# Point mutations in a minibinder against a Clostridium RelE-family toxin

The target was the RelE-family toxin component of a Clostridium toxin-antitoxin system.

Target sequence: MDIGYSDKKVQKICENKKEAIKKLGQDVALKMFQRLQWIAKAPNLDFFNTSYKFLRLHKLSGNYDGMYALDINKQYRLIFYPCNEEGEPDTESDFKSISIVTIQEVSKHYE

Starting minibinder sequence: SEELKQKLIDLMYDVSQDVMDGLEKQPGISEEFLEKFAALMSEAYNEIEAKFDEAENPDDADVDELKELFKEMLKSYIEDLKAQ

In silico complex, binder last:
């Protein structure tokens, strides 16, 4: 899938190893890069309901309404919009038709 | 029951994250190994969920038994992949 970023700060974290390690620590950063690689290789978003179920793809609510999460580990998640072919947020289409995601945030959840 | 099924699913996620963390820290584990293993784990999820759905009046002991079966399946996949 094609991976976009909501802003340059998020992009720098997701694309720059030194920045990722600085912000997330080495363990989480390496796991994040691995998960992003699987996202990049996946044909569409439905692949995470069939081949990478352990990443726990799920819809968010509240302040994150219209966004989804994939796990990096037990504490960190990639939060993103699914996008249509135009690269615009799309919360209504079937995941098999979603081949673009926009990373909004890399966030920690408290236990 | 929906609550017991969700409990089983949550337990499988916990097990999966622990196993993946261990594999990701082992020297000599390739990207290809991890991709193959992740796909096998997803098949194990489907099989365990199907076994739960087939059970009549499942209880907490059934959930624990299915969780242990899931763990054994993952061990078997790791052994099989390492033997390749």
């Amino acid at each position: 899938m094609d991976i976009g970023y909501s802003d340059k700060k998020v992009q720098k974290i997701c694309e720059n190893k030194k920045e990722a390690i600085k912000k997330l620590g080495q363990d989480v950063a390496l796991k994040m890069f691995q998960r992003l690689q699987w996202i990049a290789k996946a044909p569409n978003l439905d692949f995470f309901n069939t081949s990478y179920k352990f990443l726990r793809l799920h819809k968010l609510s509240g302040n994150y309404d219209g966004m989804y999460a994939l796990d990096i580990n037990k504490q960190y998640r990639l939060i993103f919009y699914p996008c249509n072919e135009e690269g615009e947020p799309d919360t209504e289409s079937d995941f098999k038709s979603i081949s673009i995601v926009t990373i909004q945030e890399v966030s920690k959840h408290y236990e | 029951s929906e609550e017991l099924k969700q409990k089983l699913i949550d337990l499988m996620y916990d097990v999966s994250q622990d196993v993946m963390d261990g594999l990701e820290k082992q020297p000599g584990i390739s990207e290809e190994f991890l991709e193959k293993f992740a796909a096998l784990m997803s098949e194990a999820y489907n099989e365990i969920e199907a076994k739960f759905d087939e059970a009549e009046n499942p209880d907490d002991a059934d959930v624990d038994e299915l969780k242990e079966l899931f763990k054994e399946m993952l061990k078997s996949y790791i052994e099989d992949l390492k033997a390749q």

All structures and outcomes below were computed rather than measured, and real binding may differ from these predictions.

## M20E

M20E, in the binder's first helix, greatly reduced predicted binding relative to the starting design, which served as the initial reference. Met20 had packed against the target's Phe54. Glutamate kept that contact and added a salt bridge to the target's Arg35, but the new pairing probably could not repay the cost of placing a charge beside an aromatic ring.

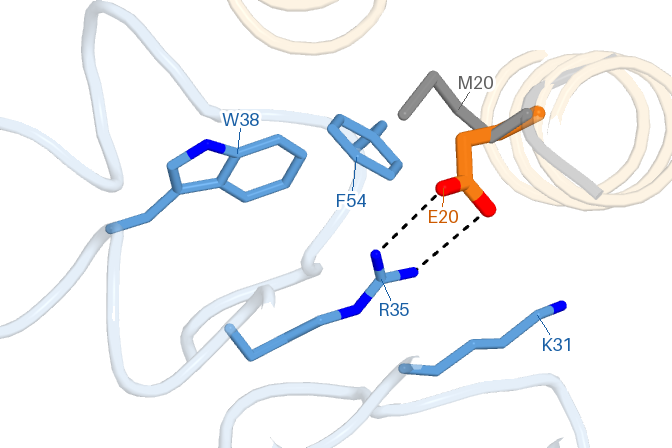
M20E near the target's Lys31, Arg35, Trp38 and Phe54, with the old side chain in gray, the new one in orange and target residues in blue. Only one of the repeated predictions is pictured each time, with dashes for its possible hydrogen bonds; the text goes by what most predictions agree on, which may be fewer bonds.

## S16K

The first-helix mutant S16K scored far below the reference. Ser16 had only grazed the target's Phe54, and with lysine the complex could not be modelled with confidence. A long, charged side chain may not fit so close to the ring.

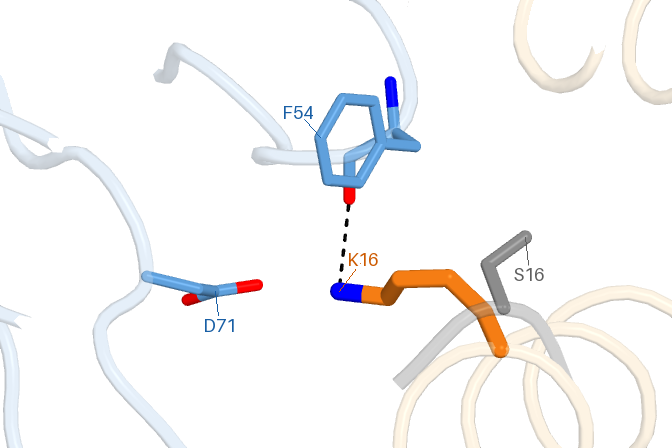
S16K with the target's Phe54 and Asp71.

## Y45D

Y45D, in the second helix, was predicted to impair binding. Tyr45 had lain against the target's Lys53 and Phe54, whereas aspartate offered only a salt bridge to Lys53. The binder's Ala38 also lost its contact with Phe54. Nonpolar coverage of this patch appeared to be worth more than an added ion pair.

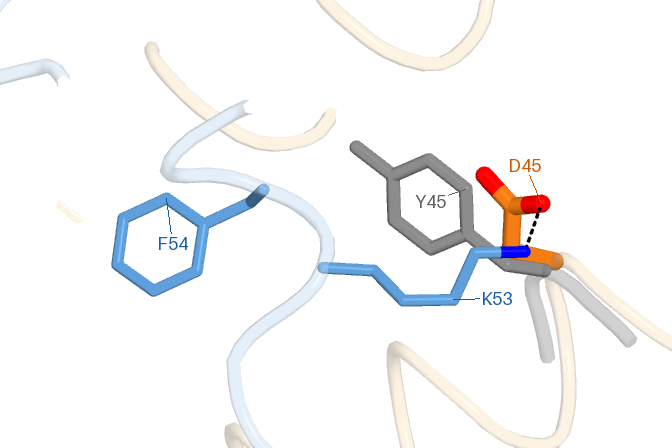
Y45D with the target's Lys53 and Phe54.

## L34M

The second-helix mutant L34M underperformed by a wide margin in silico. Leu34 had made marginal contact with the target's Trp38, and methionine made no stable contact with the target. Farther away, the binder's Gln17 lost its hydrogen bond to the backbone of the target's Phe54. The small local change did not readily explain so large a loss.

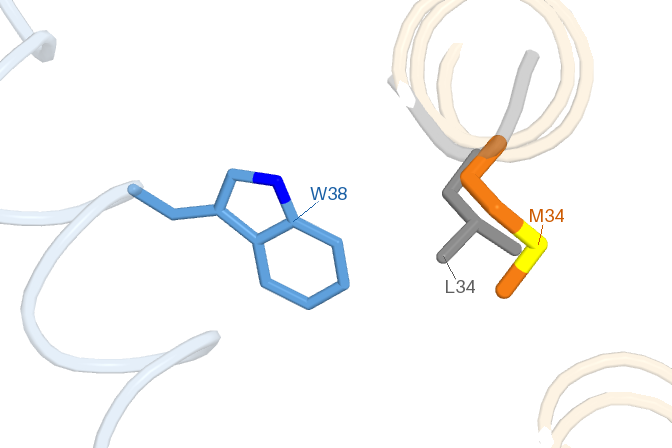
L34M beside the target's Trp38.

## Q17R

Predicted binding was reduced by Q17R, in the first helix. Gln17 had hydrogen-bonded to the backbone of the target's Phe54 and packed against Phe54, Asn73 and Lys74. Arginine retained only the Lys74 contact, bringing like charges together, and the binder's Asp18 lost its salt bridge to that lysine. A positive charge thus seemed poorly suited to this site.

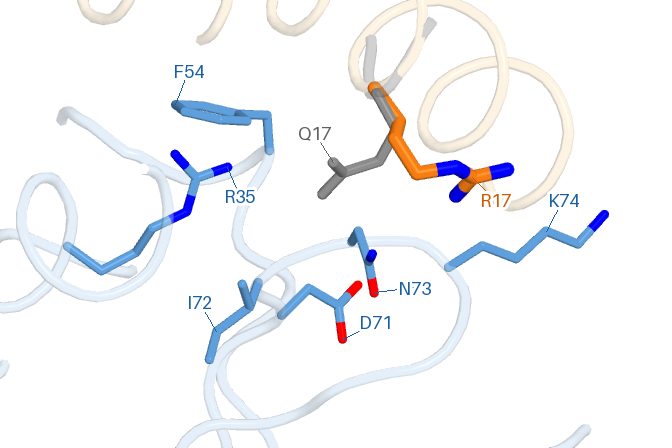
Q17R among the target's Phe54, Asp71, Asn73 and Lys74.

## M20K

M20K was predicted to bind far worse than the reference. Whereas the binder's Met20 had rested on the target's Phe54, the lysine mutant yielded no reliable binding arrangement. Since charges of both signs were strongly disfavored, the position most likely required a nonpolar side chain.

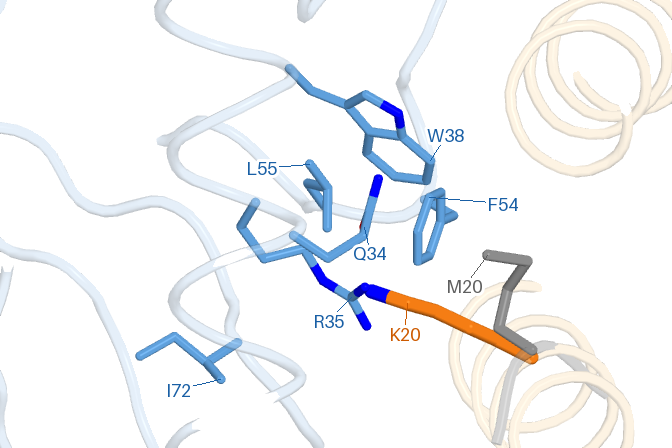
M20K laid onto the reference pose, near the target's Arg35, Trp38, Phe54 and Leu55.

## D18S

D18S, in the first helix, sharply reduced predicted binding. Asp18 had formed a salt bridge with the target's Lys74, which the shorter, neutral serine scarcely reached. The result suggested that an acidic partner for this loop lysine helped to hold the helix in place.

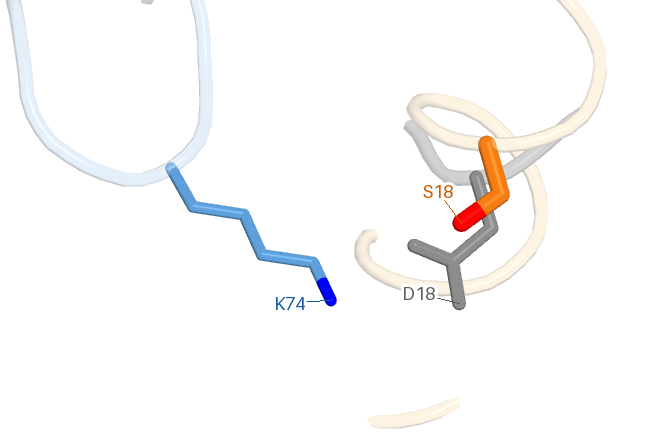
D18S with the target's Lys74.

## D14F

The mutant D14F, one helical turn earlier, scored far below the reference. Asp14 had only brushed the target's Lys74, yet with phenylalanine no dependable complex was predicted. The lost negative charge or the added bulk may have been responsible, although the slight original contact could not settle this.

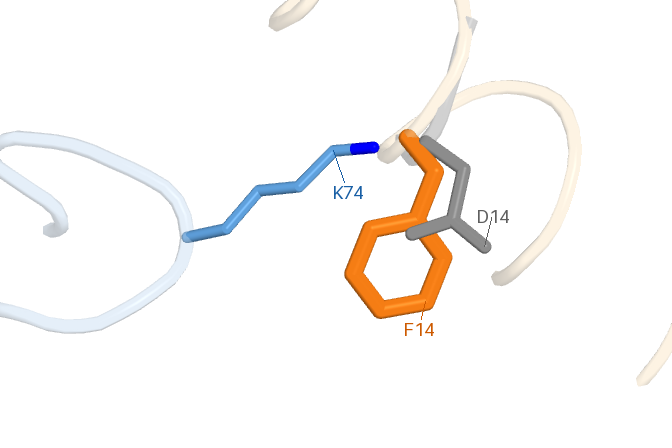
D14F laid onto the reference pose beside the target's Lys74.

## Y45M

Y45M was predicted to improve binding and became the new reference. Like tyrosine, methionine packed against the target's Lys53 and Phe54. The binder's Glu24 gained a salt bridge to the target's Lys31, while its Gln17 and Ser42 lost hydrogen bonds to the backbone of the target's Phe54 and Tyr52, respectively. A flexible nonpolar chain may have fitted the patch more comfortably than a rigid ring, while preserving the packing that aspartate had removed.

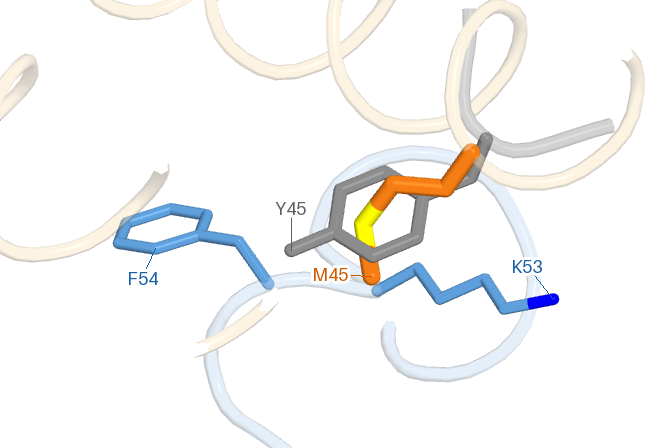
Y45M with the target's Lys53 and Phe54.

## Q26E

Q26E left predicted binding essentially unchanged, and the Y45M reference was retained. Position 26 lay in a binder loop, where neither glutamine nor glutamate touched the target consistently. The neighboring Lys25 gained a salt bridge to the target's Asp27, without evident benefit.

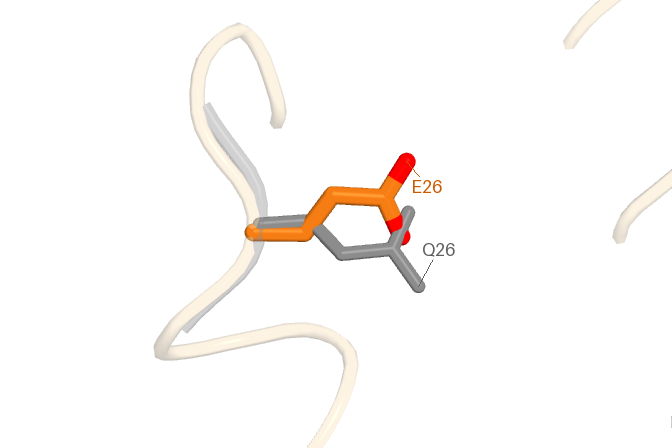
Q26E, with no target residue close enough to be drawn.

## E24V

The first-helix mutant E24V scored about level with the reference and was not kept. Glu24 had formed salt bridges with the target's Lys31 and Arg35, whereas valine packed against its Gln34 and Trp38. The binder's Gln17 shifted from the target's Asn73 and Lys74 to hydrogen bonds with Asp71 and the Phe54 backbone, and its Asp18 lost the Lys74 salt bridge. These gains and losses apparently balanced.

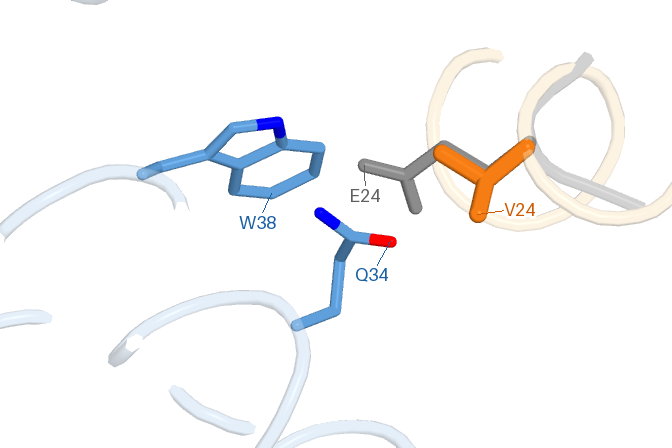
E24V with the target's Gln34 and Trp38, the old binder laid onto the new pose.

## D18Q

D18Q underperformed the reference in silico. Glutamine had no lasting contact with the target, so the salt bridge from position 18 to the target's Lys74 disappeared. The binder's Asp14, which was paired with Lys74 in this reference, also disengaged, as did its Gln17 from Asn73 and Lys74. As with serine, a neutral residue seemed to loosen the hold on this loop.

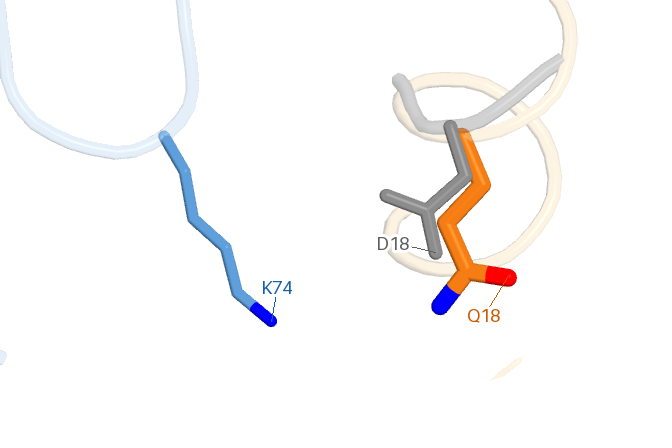
D18Q near the target's Lys74.

## L34Y

L34Y was predicted to impair binding severely. Tyrosine packed against the target's Trp38, which leucine had hardly reached. However, the binder's Asp14, Gln17 and Asp21 lost interactions with the target's Lys74, Phe54 and Lys31, respectively, although Gln17 gained a hydrogen bond to Asp71. Both replacements of Leu34 had disturbed the first helix's contacts, suggesting that leucine helped to position the binder's helices.

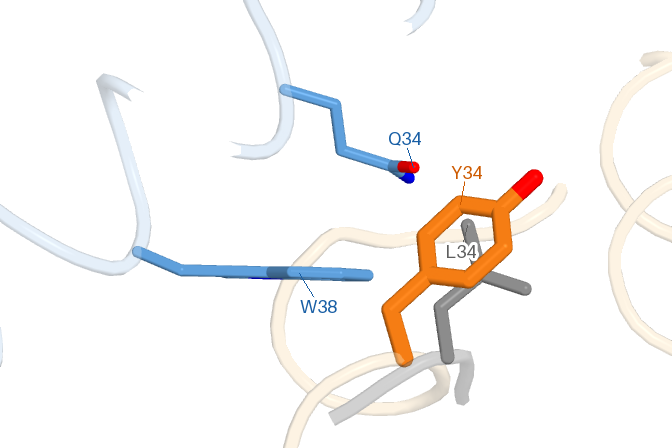
L34Y with the target's Gln34 and Trp38.

## E31Q

Predicted binding was about the same with E31Q, in the second helix, and the reference stood. Glu31 had hydrogen-bonded to the target's Gln34 and Trp38, while glutamine only skimmed these residues and Gln37. Those hydrogen bonds probably contributed little.

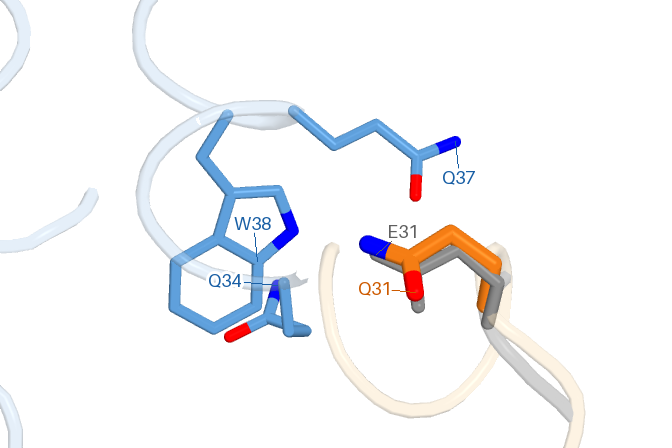
E31Q with the target's Gln34, Gln37 and Trp38.

## D14Q

D14Q was predicted to bind worse than the reference. The salt bridge from Asp14 to the target's Lys74 gave way to a glancing contact. The binder's Gln17 regained its hydrogen bond to the target's Phe54 backbone, but its Glu24 lost the salt bridge to Lys31. Together with D14F, this pointed to a preference for a small acidic residue at position 14.

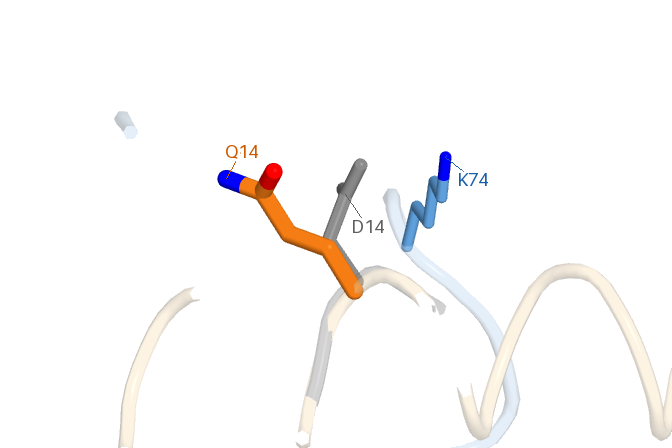
D14Q with the target's Lys74.

## Q17H

Q17H outperformed the reference in silico and was carried forward alongside Y45M. Histidine kept the packing of glutamine against the target's Phe54, Asn73 and Lys74, extended it to Asp71, and hydrogen-bonded to both Asp71 and the Phe54 backbone. The binder's Lys25 gained a salt bridge to the target's Asp27, while its Asp14 went from ion pairing to packing with Lys74 and its Ala38 left Phe54. The compact, largely neutral imidazole ring plausibly supplied hydrogen bonds without the repulsion that arginine had introduced.

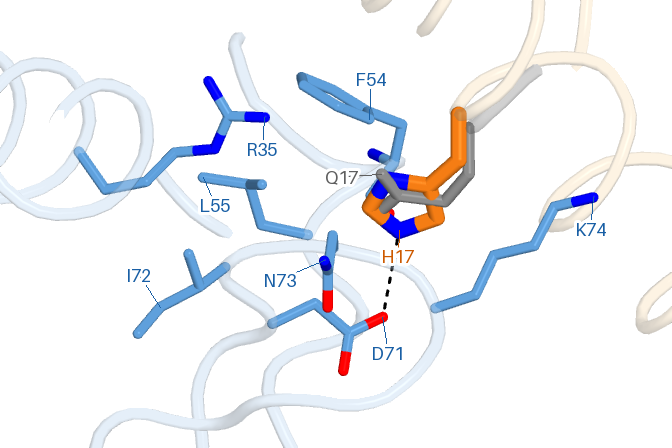
Q17H among the target's Phe54, Asp71, Asn73 and Lys74.

## S42E

S42E, in the second helix, scored far below the Y45M/Q17H reference. Ser42 had hydrogen-bonded to the backbone of the target's Thr50, Ser51 and Lys53, whereas glutamate merely packed against Thr50 and Lys53. The binder's Ala39 also lost a backbone hydrogen bond to the target's Ser51, and its Glu35 came away from Trp38. The longer side chain probably prevented the helix from approaching closely.

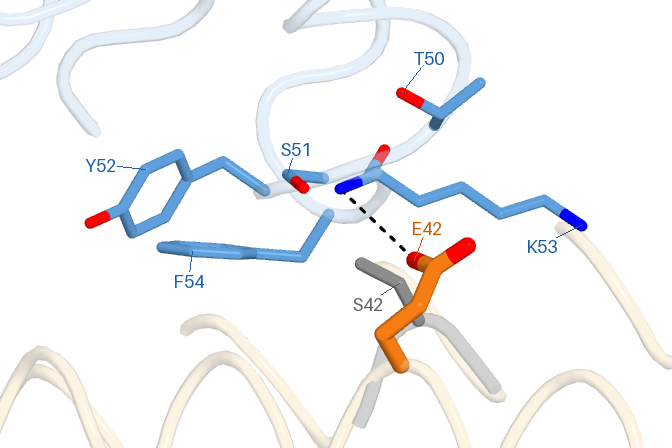
S42E beside the target segment from Thr50 to Phe54.

## E31Q in the Y45M/Q17H background

In this background, E31Q left predicted binding effectively unchanged and was not adopted. A hydrogen bond from Glu31 to the target's Gln37 was exchanged for one from glutamine to its Gln34, and the binder's Asp14 lost contact with the target's Lys74. Charge at position 31 again appeared dispensable.

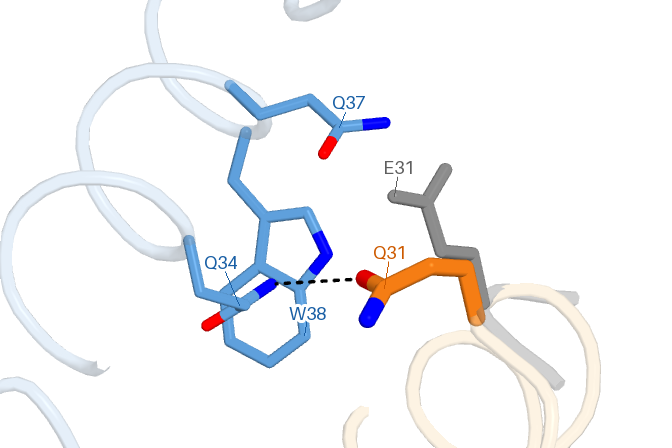
E31Q in the Y45M/Q17H background, with the target's Gln34, Gln37 and Trp38.

## Y13R

Y13R, in the first helix, reduced predicted binding. Tyr13 had packed against the target's Phe54 and Arg56. Arginine kept only the Arg56 contact and placed a positive charge next to it. Both the lost aromatic packing and the repulsion probably contributed.

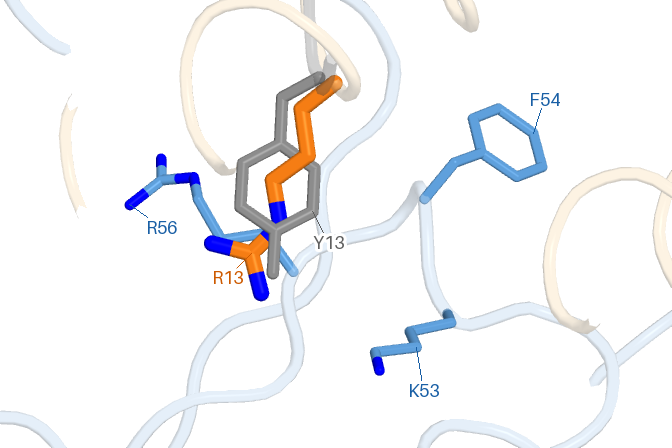
Y13R with the target's Lys53, Phe54 and Arg56.

## The final design and the preferences of the target

The best design was Y45M/Q17H, which was predicted to bind far better than the starting minibinder and had a confidently modelled interface.

Final sequence: SEELKQKLIDLMYDVSHDVMDGLEKQPGISEEFLEKFAALMSEAMNEIEAKFDEAENPDDADVDELKELFKEMLKSYIEDLKAQ

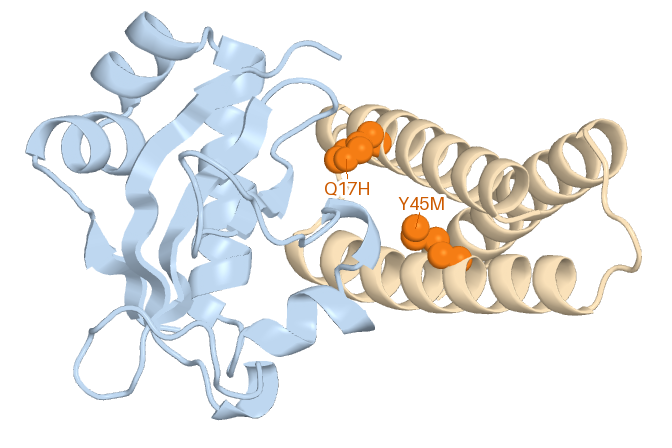
The final complex, with the target in pale blue, the binder in pale orange and the Y45M and Q17H side chains as orange spheres.

The predictions favored a close, mostly uncharged enclosure of the target's Phe54, formed by the binder's Tyr13, Ser16, His17, Met20, Met41 and Met45. Position 13 did better with an aromatic ring than with arginine, position 16 with a small residue, and positions 20 and 45 with methionine. Histidine suited position 17, where it linked the Phe54 backbone to the target's Asp71. Every charged residue introduced into this group reduced predicted binding, even when it formed a salt bridge.

Around this center, the predictions favored aspartate at binder positions 14 and 18, facing the target's Lys74, and a small hydrogen-bonding serine at position 42, against the backbone of target residues 50 to 53. Leucine was preferred at binder position 34 despite its minimal target contact, whereas positions 24, 26 and 31 tolerated the mutations tried. The changes to avoid, according to the predictions, were adding charge around the target's Phe54, neutralizing the acids beside its Lys74, enlarging the binder's Ser42 and replacing its Leu34.